# Notebook: a three-helix-face minibinder against a Gamma-glutamylcyclotransferase family protein

Target, a Gamma-glutamylcyclotransferase family protein from a Planctomycetota bacterium (possibly one domain of it): MNPNDPLLLFVYGTLKRGERNHPLLMDEKYLGDTGTSPDYLLVDLGPYPGMVEKPLEGFSVQGELFEIPYKLIIELDKIEDAPFLFNLELITLADGSKAFSYLYKQSIEGGRILSEGVWQS

Starting binder, a 65-residue minibinder: MDLEELIKRANEEVGGMTFEEIEELAKSEQGKELVEKVKRSGSDEAIREFIKFVNIFKKIRELKQ

Computed backbone of the complex, before any changes:
């Protein structure tokens, strides 16, 4: 694995264009809008959303795809309080390809499931 | 701290990586930037960033397997 090759990052919440943490991605290459395979739930948690795995029984979560350098994970982990609140994991996109994304790692009790698969502040 | 000391420290803190693998990371485009920050500042923060970079690479490699 070459450390100079970029990572693909799928974002669905506060890192999306127009959302409060997007400045962390301002210098990174936006690749377009896409969705996940139907294996996830998107949950409104109040100040931010969370995505969790729901294999075969989930929804497609809509979001944005970026190319990022490995070192950017240093800063993203801080914002996401990884690995406790969120953690970087490999996910499946609708076209079957893989991307990295921050999955929510706490209880979703009390959160609102966004069955349309879209979050915005 | 010189480069060899930085690599040895990262090797001690990040298990499952060889000295040679960490040296390759230190010489990569992104790694060089972090090493230069360590050389310029000598700060614990810069050292932690390099070690975090090594740990991130290990984690990503494991996730892709």

All the structures and outcomes below are computed; no experiment has checked them, and whether any of these designs binds is unknown.

The modelled site on the target combines a helix carrying Tyr70, Lys71, Ile73, Ile74 and Asp77 with strand residues Leu7, Asn87 and Phe100. Met1 and Pro3, in loops, lie at its edge. It is largely greasy, with charges at Lys71 and Asp77.

The binder meets it mainly through helix 4. There, Phe53, Ile56, Phe57 and Ile60 supply nonpolar contacts, while Lys52 pairs with target Asp77. Helix 3 adds Gln30, Glu33 and Leu34. Leu25 and Ser28 touch target Pro3. This starting binder is the first incumbent.

## 1. Glutamine 30 to lysine, phenylalanine 53 to methionine

This variant carries both mutations, and the modelled interface deteriorates sharply. In the incumbent, Gln30 on helix 3 hydrogen-bonds to the backbone of target Pro3, Tyr70 and Lys71, while Phe53 on helix 4 lies against Tyr70 and Lys71. The variant has no placement reliable enough to supply new contacts. Lysine does bring a positive charge towards target Lys71, a plausible source of repulsion, but the two mutations cannot be separated here. The incumbent stays.

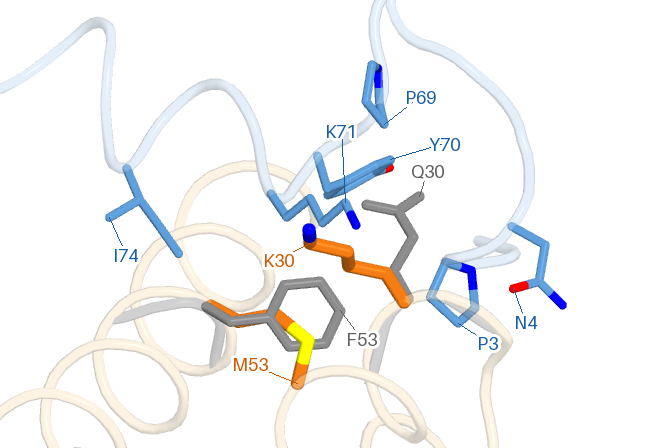
Glutamine 30 to lysine and phenylalanine 53 to methionine, laid onto the earlier design's pose, near target Pro3, Tyr70 and Lys71; old side chains are gray, new ones orange and target residues blue. Dashes in these pictures mark polar contacts in a single prediction; the description keeps to bonds found in a majority of the models.

## 2. Glutamine 30 to lysine, isoleucine 56 to valine

With these two mutations together, the modelled interface deteriorates. Lys30 still touches target Tyr70 and Lys71 but makes none of glutamine's hydrogen bonds. Val56, on helix 4, contacts Tyr70 and Phe100 where isoleucine met Ile73 and Ile74. The binder also shifts, and Glu33 loses its salt bridge with Lys71. Like charges at binder Lys30 and target Lys71 may contribute, though the valine is not excluded as a cause. The incumbent is unchanged.

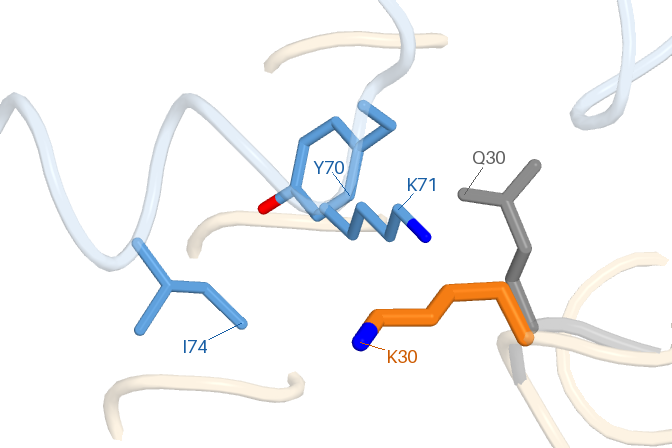
Glutamine 30 to lysine, with the old binder laid onto the new pose, near target Tyr70, Lys71 and Ile74.

## 3. Leucine 63 to phenylalanine

The single mutation near the end of helix 4 leaves the modelled interface worse. Leu63 rests on target Phe100; Phe63 instead meets Leu90 and Lys98 as the binder shifts. Gln30 gives up its hydrogen bond to the backbone of Tyr70, while Leu25 gains contact with Met1. A larger ring may fit less easily here, but the contacts do not settle the cause. The variant is set aside.

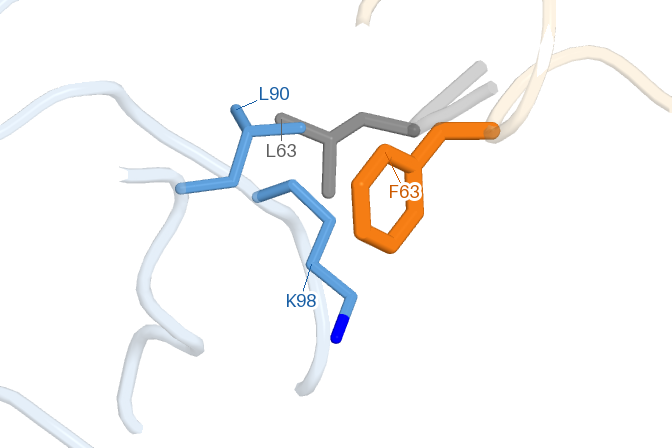
Leucine 63 to phenylalanine, with the old binder laid onto the new pose, near target Leu90 and Lys98.

## 4. Phenylalanine 53 to asparagine

Here the modelled interface deteriorates, with only one mutation to account for it. Phe53 sits on helix 4 against target Tyr70 and Lys71. Asn53 keeps contact with Tyr70 and adds a hydrogen bond to it, but no longer covers Lys71. The likely reason is that a small polar side chain replaces a large nonpolar ring, and one hydrogen bond does not make up the difference. Phenylalanine remains in the incumbent.

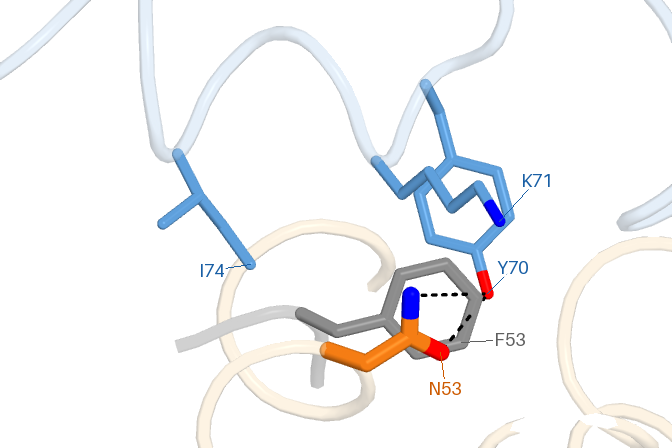
Phenylalanine 53 to asparagine, near target Tyr70, Lys71 and Ile74.

## 5. Serine 28 to alanine, glutamate 49 to threonine

The paired mutations make the modelled interface worse. Ala28, in the loop before helix 3, still touches target Pro3. On helix 4, Thr49 gains contact with Ile74 and removes a negative charge that lay close to target Glu75. Around them, Gln30 exchanges its hydrogen bond to the Lys71 backbone for bonds to the backbone of Asn4 and Asp5, and Phe53 loses Lys71. The local changes look harmless, so the contacts do not explain the result. The incumbent continues.

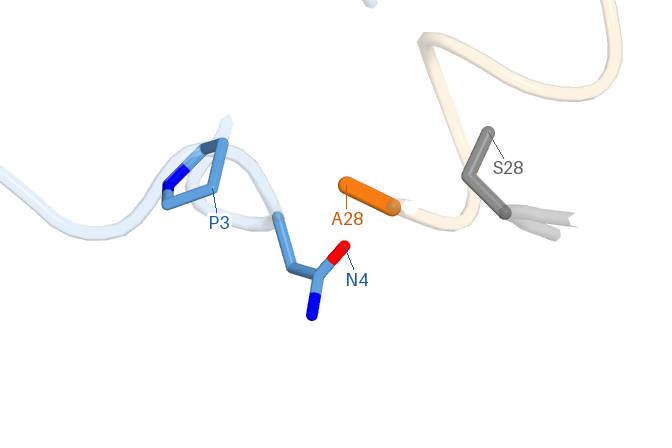
Serine 28 to alanine, near target Pro3 and Asn4.

## 6. Glutamate 33 to glutamine, lysine 52 to leucine

Again two mutations arrive together, and the modelled interface deteriorates. Glu33 on helix 3 has a salt bridge with target Lys71; Gln33 retains only a hydrogen bond. Lys52 on helix 4 has a salt bridge with Asp77, whereas Leu52 touches just Ile74. Losing two opposite-charge pairings is the probable reason, although their separate shares are unknown. Neither mutation is carried forward.

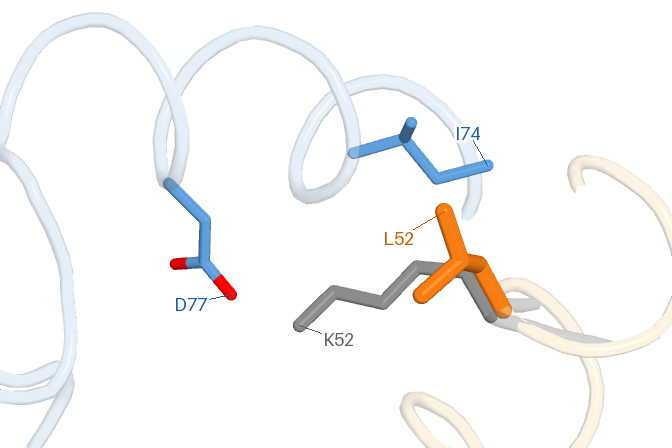
Lysine 52 to leucine, near target Ile74 and Asp77.

## 7. Glutamate 49 to alanine

For this single mutation on helix 4, the modelled interface is worse. Glu49 lies near target Glu75, a seemingly unfavourable pairing of like charges. Ala49 removes it but has no lasting contact of its own. The binder shifts: Ile56 trades Ile74 for Tyr70 and Phe100, while Gln30 and Phe53 both lose Lys71. Relieving a nearby like charge is evidently not enough, and the contacts leave the cause open. Glutamate stays in the incumbent.

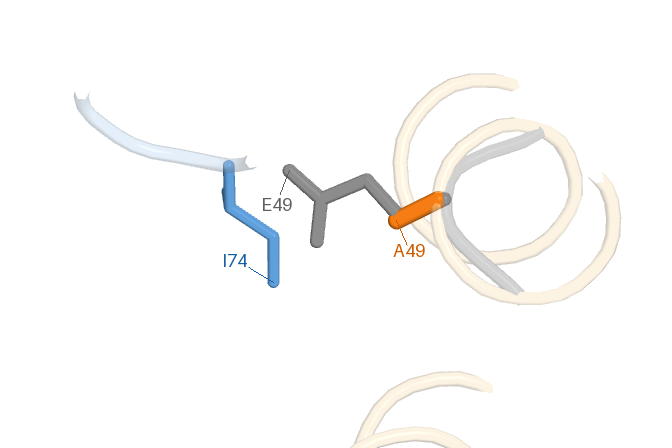
Glutamate 49 to alanine, with the old binder laid onto the new pose, near target Ile74.

## 8. Glutamate 49 to glutamine, lysine 59 to arginine

This helix 4 pair also causes the modelled interface to deteriorate. Gln49 makes only slight contact with target Tyr70. Lys59 begins with a hydrogen bond to Asn87; Arg59 rests on Leu90 instead. With the binder displaced, Gln30 loses Pro69 and Lys71, although Ile56 gains Leu7. Arginine keeps the positive charge of lysine, so charge alone does not account for the outcome, and the two mutations remain entangled. The incumbent stands.

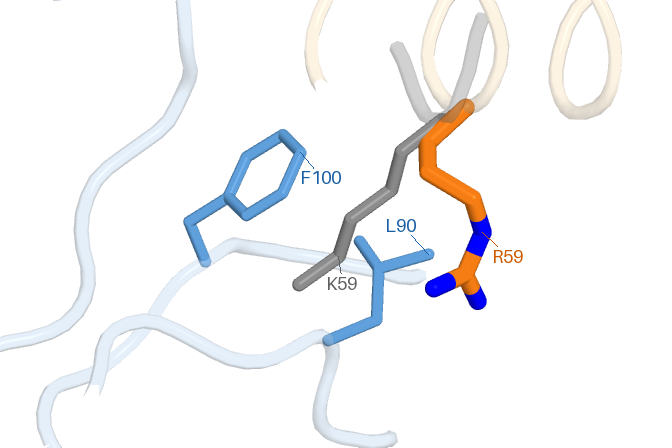
Lysine 59 to arginine, with the old binder laid onto the new pose, near target Leu90 and Phe100.

## 9. Phenylalanine 53 to methionine

Tested alone, this mutation makes the modelled interface worse. Met53 still lies on target Tyr70, and its backbone gains a hydrogen bond there, but contact with Lys71 disappears. Gln30 also loses its hold on Lys71, while Ile56 gains Tyr70 and Phe100. Methionine is nonpolar, so greasiness alone seems insufficient at this position; phenylalanine's aromatic ring may suit Tyr70 better. That reading also fits the asparagine variant. Phe53 is retained.

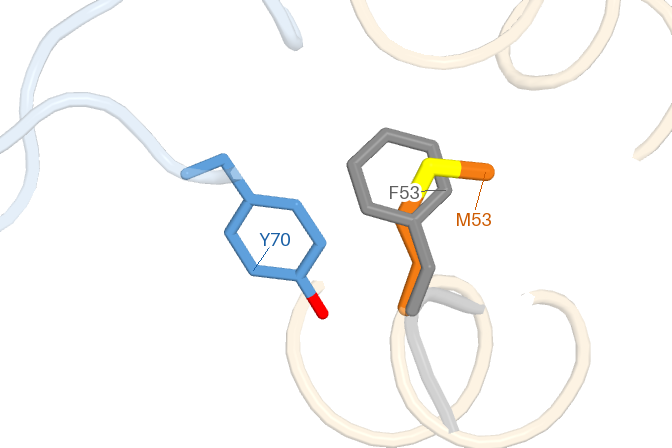
Phenylalanine 53 to methionine, with the old binder laid onto the new pose, near target Tyr70.

## 10. Lysine 59 to histidine, isoleucine 60 to phenylalanine

These neighbouring mutations on helix 4 bring a sharp deterioration in the modelled interface. Previously, Lys59 hydrogen-bonds to target Asn87, and Ile60 nestles among Met1, Leu7, Tyr70 and Phe100. No dependable placement emerges for the variant, so its replacement contacts cannot be read. The bulk of phenylalanine may be hard to fit where isoleucine was, but histidine could equally be involved. The incumbent is kept.

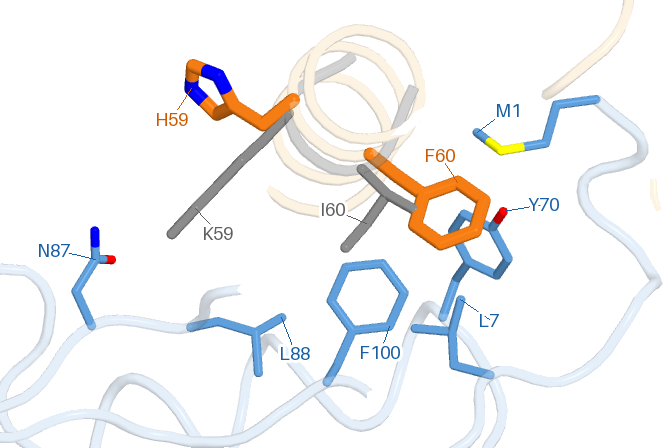
Lysine 59 to histidine and isoleucine 60 to phenylalanine, laid onto the earlier design's pose, near target Met1, Leu7, Tyr70, Asn87, Leu88 and Phe100.

## 11. Serine 28 to valine

This loop mutation alone worsens the modelled interface. Val28 maintains the contact with target Pro3 that Ser28 had. The binder nevertheless shifts: the backbone of Glu29 loses its hydrogen bond to Asn4, and Gln30 loses its bond to the Pro3 backbone. Phe53 gains Pro3 in return. Valine is bulkier and less polar than serine, which may disturb this edge, but the preserved Pro3 contact offers no direct explanation. Serine stays.

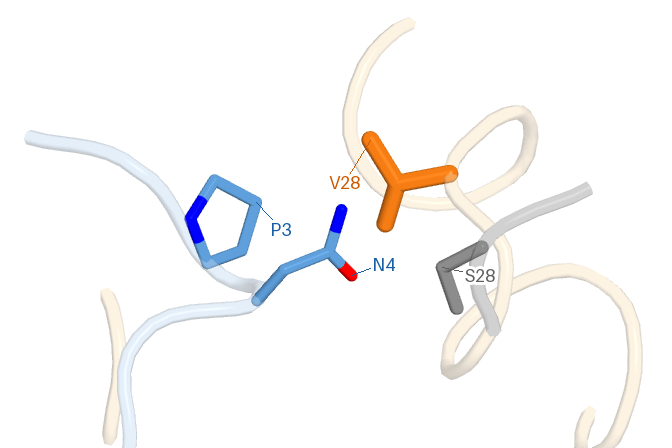
Serine 28 to valine, near target Pro3 and Asn4.

## 12. Phenylalanine 57 to methionine, isoleucine 60 to glutamine

With both helix 4 mutations in place, the modelled interface improves, and this variant becomes the incumbent. Met57 keeps phenylalanine's contacts with target Pro3 and Tyr70 but leaves Met1. Gln60 hydrogen-bonds to the Pro6 backbone and still touches Leu7, giving up Ile60's other contacts. The binder shifts, bringing Met17 and Leu25 to Met1 and Phe53 to Pro3.

Some helix 3 contacts vanish, including the Glu29 backbone bond to Asn4, so losing them need not be harmful. Glutamine's polarity plausibly suits the exposed Pro6 backbone, but the gain belongs to the pair.

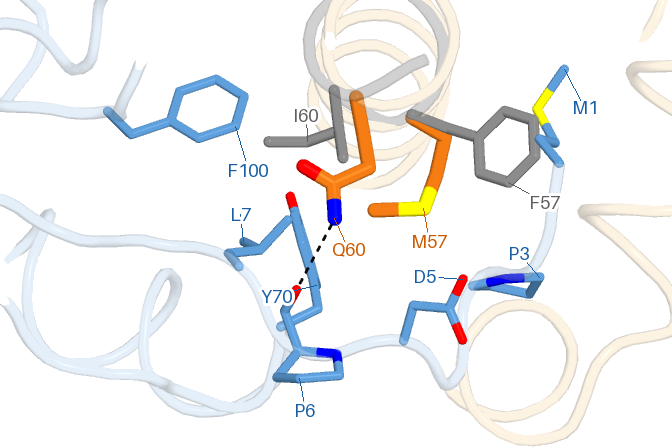
Phenylalanine 57 to methionine and isoleucine 60 to glutamine, with the old binder laid onto the new pose, near target Met1, Pro3, Pro6, Leu7 and Tyr70.

## 13. Glutamine 30 to isoleucine

One mutation on helix 3, made on the new incumbent, improves the modelled interface again. By now Gln30 merely lies against target Tyr70 and Lys71, without its original hydrogen bonds. Ile30 touches only Tyr70. Fewer contacts accompany a better prediction, perhaps because a nonpolar side chain suits Tyr70's ring better than a polar one without a hydrogen-bonding partner. Isoleucine 30 joins the incumbent.

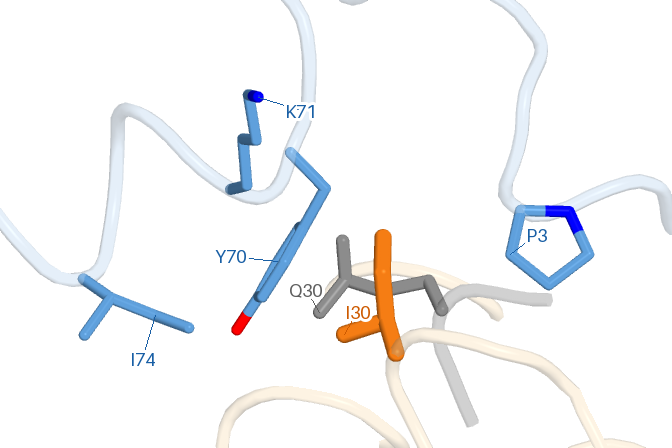
Glutamine 30 to isoleucine, near target Pro3, Tyr70, Lys71 and Ile74.

## 14. Lysine 58 to methionine

The modelled interface stays about the same after this helix 4 mutation. Lys58 has no lasting contact with the target, and Met58 only grazes Met1. A position so little engaged probably offers little to gain from a change of side chain. The incumbent remains in place.

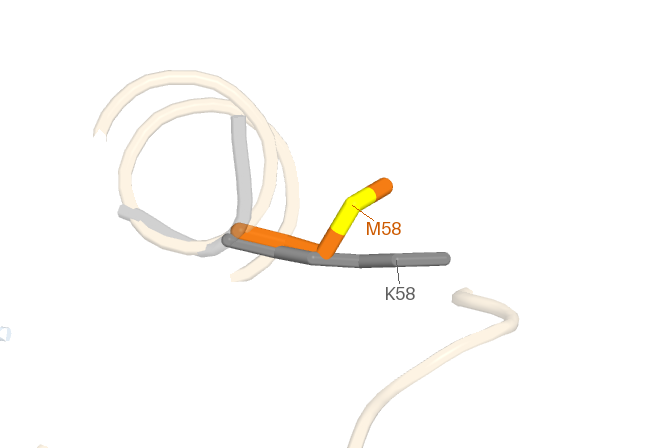
Lysine 58 to methionine, with no target residue close enough to be drawn.

## 15. Lysine 52 to glutamine, isoleucine 56 to valine

Together, these mutations leave the modelled interface essentially level. Lys52 has a salt bridge with target Asp77 and a hydrogen bond to Asn87; Gln52 preserves a hydrogen bond to Asp77. Val56 keeps Tyr70 and Phe100 but drops Leu88. Both replacements retain part of the original chemistry, which may be why little changes. With no improvement, the incumbent is not replaced.

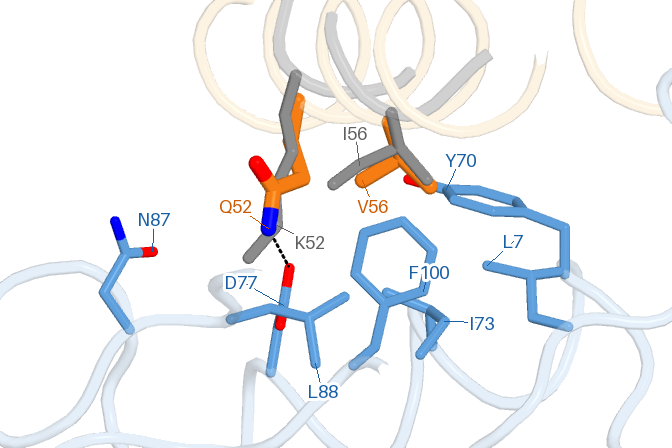
Lysine 52 to glutamine and isoleucine 56 to valine, near target Tyr70, Asp77, Asn87, Leu88 and Phe100.

## 16. Glutamate 49 to arginine, lysine 52 to glutamine

This combination severely weakens the modelled interface. Arg49 takes up a salt bridge with target Asp77, while Gln52 hydrogen-bonds to Asp77 and Tyr70. On paper, the charge pairing has simply moved along helix 4. Elsewhere, Ser28 leaves Pro3 and Phe53's backbone loses its hydrogen bond to Tyr70. Those losses do not clearly explain so large a fall, and neither mutation can be singled out. The incumbent holds.

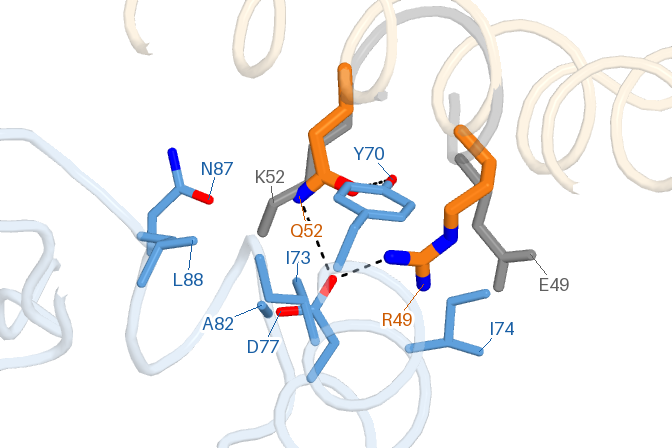
Glutamate 49 to arginine and lysine 52 to glutamine, near target Tyr70, Ile74, Asp77 and Asn87.

## 17. Methionine 17 to leucine, glutamate 49 to arginine

In this pairing, the modelled interface is about as good as before. Met17, in a loop, has no lasting target contact in the incumbent; Leu17 reaches Met1. Arg49 makes only light contact with Tyr70, Ile74 and Lys78. Here Lys52 is unmutated, and arginine 49 is tolerated alongside leucine 17. The added contacts bring no visible advantage, and the incumbent is unchanged.

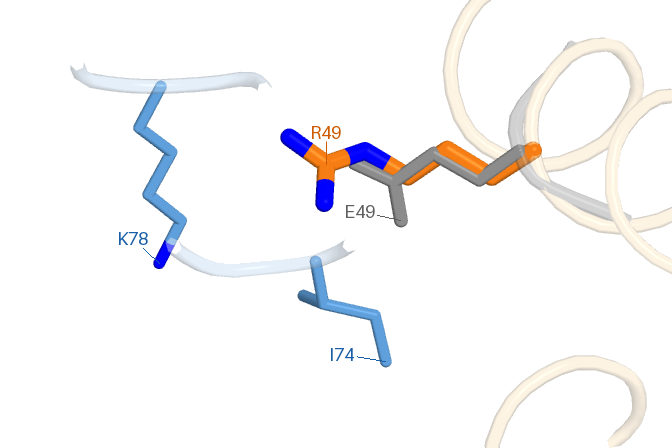
Glutamate 49 to arginine, near target Ile74 and Lys78.

## 18. Isoleucine 56 to valine

Alone, this helix 4 mutation leaves the modelled interface about the same. Val56 keeps target Tyr70 and Phe100 but loses Leu88, which Lys52 now touches. Valine is slightly smaller yet equally nonpolar, a likely reason for the small effect. The incumbent keeps isoleucine.

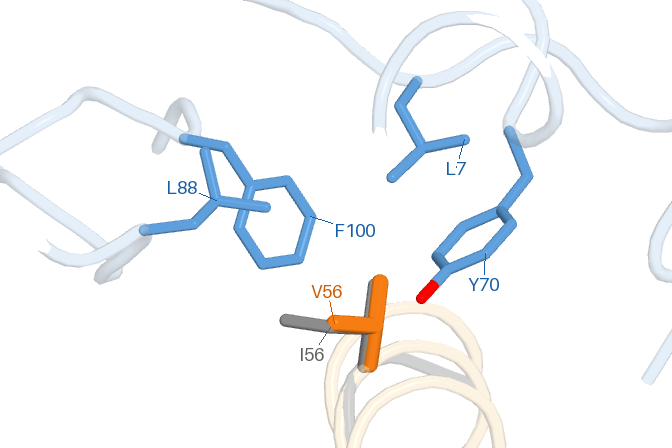
Isoleucine 56 to valine, near target Leu7, Tyr70, Leu88 and Phe100.

## Final design and what the target wants

The overall best is the variant from entry 13, carrying isoleucine 30, methionine 57 and glutamine 60: MDLEELIKRANEEVGGMTFEEIEELAKSEIGKELVEKVKRSGSDEAIREFIKFVNIMKKQRELKQ

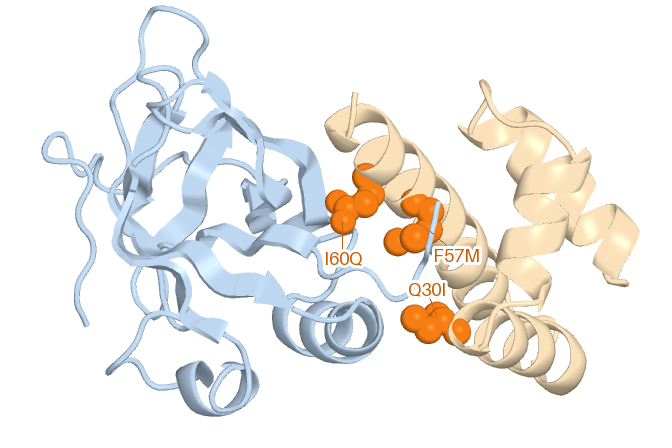
The whole final complex, with the target in pale blue, the binder in pale orange and the side chains that differ from the start as orange spheres.

Its modelled interface is far better than the starting design's, and the prediction is confident. Helix 4 carries most of it.

The predictions favor an aromatic side chain at binder position 53, against target Tyr70 and Pro3: both asparagine and methionine do worse there. Position 56 wants a compact nonpolar residue facing Tyr70 and Phe100, with isoleucine and valine nearly interchangeable in the later design. Position 30 favors isoleucine against Tyr70; lysine appears only in losing pairs, so its harm is likely but not isolated.

Methionine 57 and glutamine 60 are best kept together, since their gain was never divided. The first covers Pro3 and Tyr70; the second meets the Pro6 backbone. At position 52, a side chain able to pair with Asp77 looks sensible. Lysine does so, glutamine is tolerated in one pair but not in another, and leucine belongs to a losing pair.

Serine 28 and leucine 63 are best left alone, as valine and phenylalanine respectively do worse. Lysine 59 is also the safer choice, though its replacements were only tried in pairs. Glutamate 49 is harder to read: alanine hurts alone, while arginine's outcome depends on its partner. Position 58 offers little leverage.

Above all, the predictions caution against counting contacts. Isoleucine 30 improves the model with fewer, while several variants gain contacts and still decline. What they favor is side chains matched to their surroundings: nonpolar against Tyr70 and Phe100, positive or hydrogen-bonding near Asp77, and polar where the Pro6 backbone is within reach.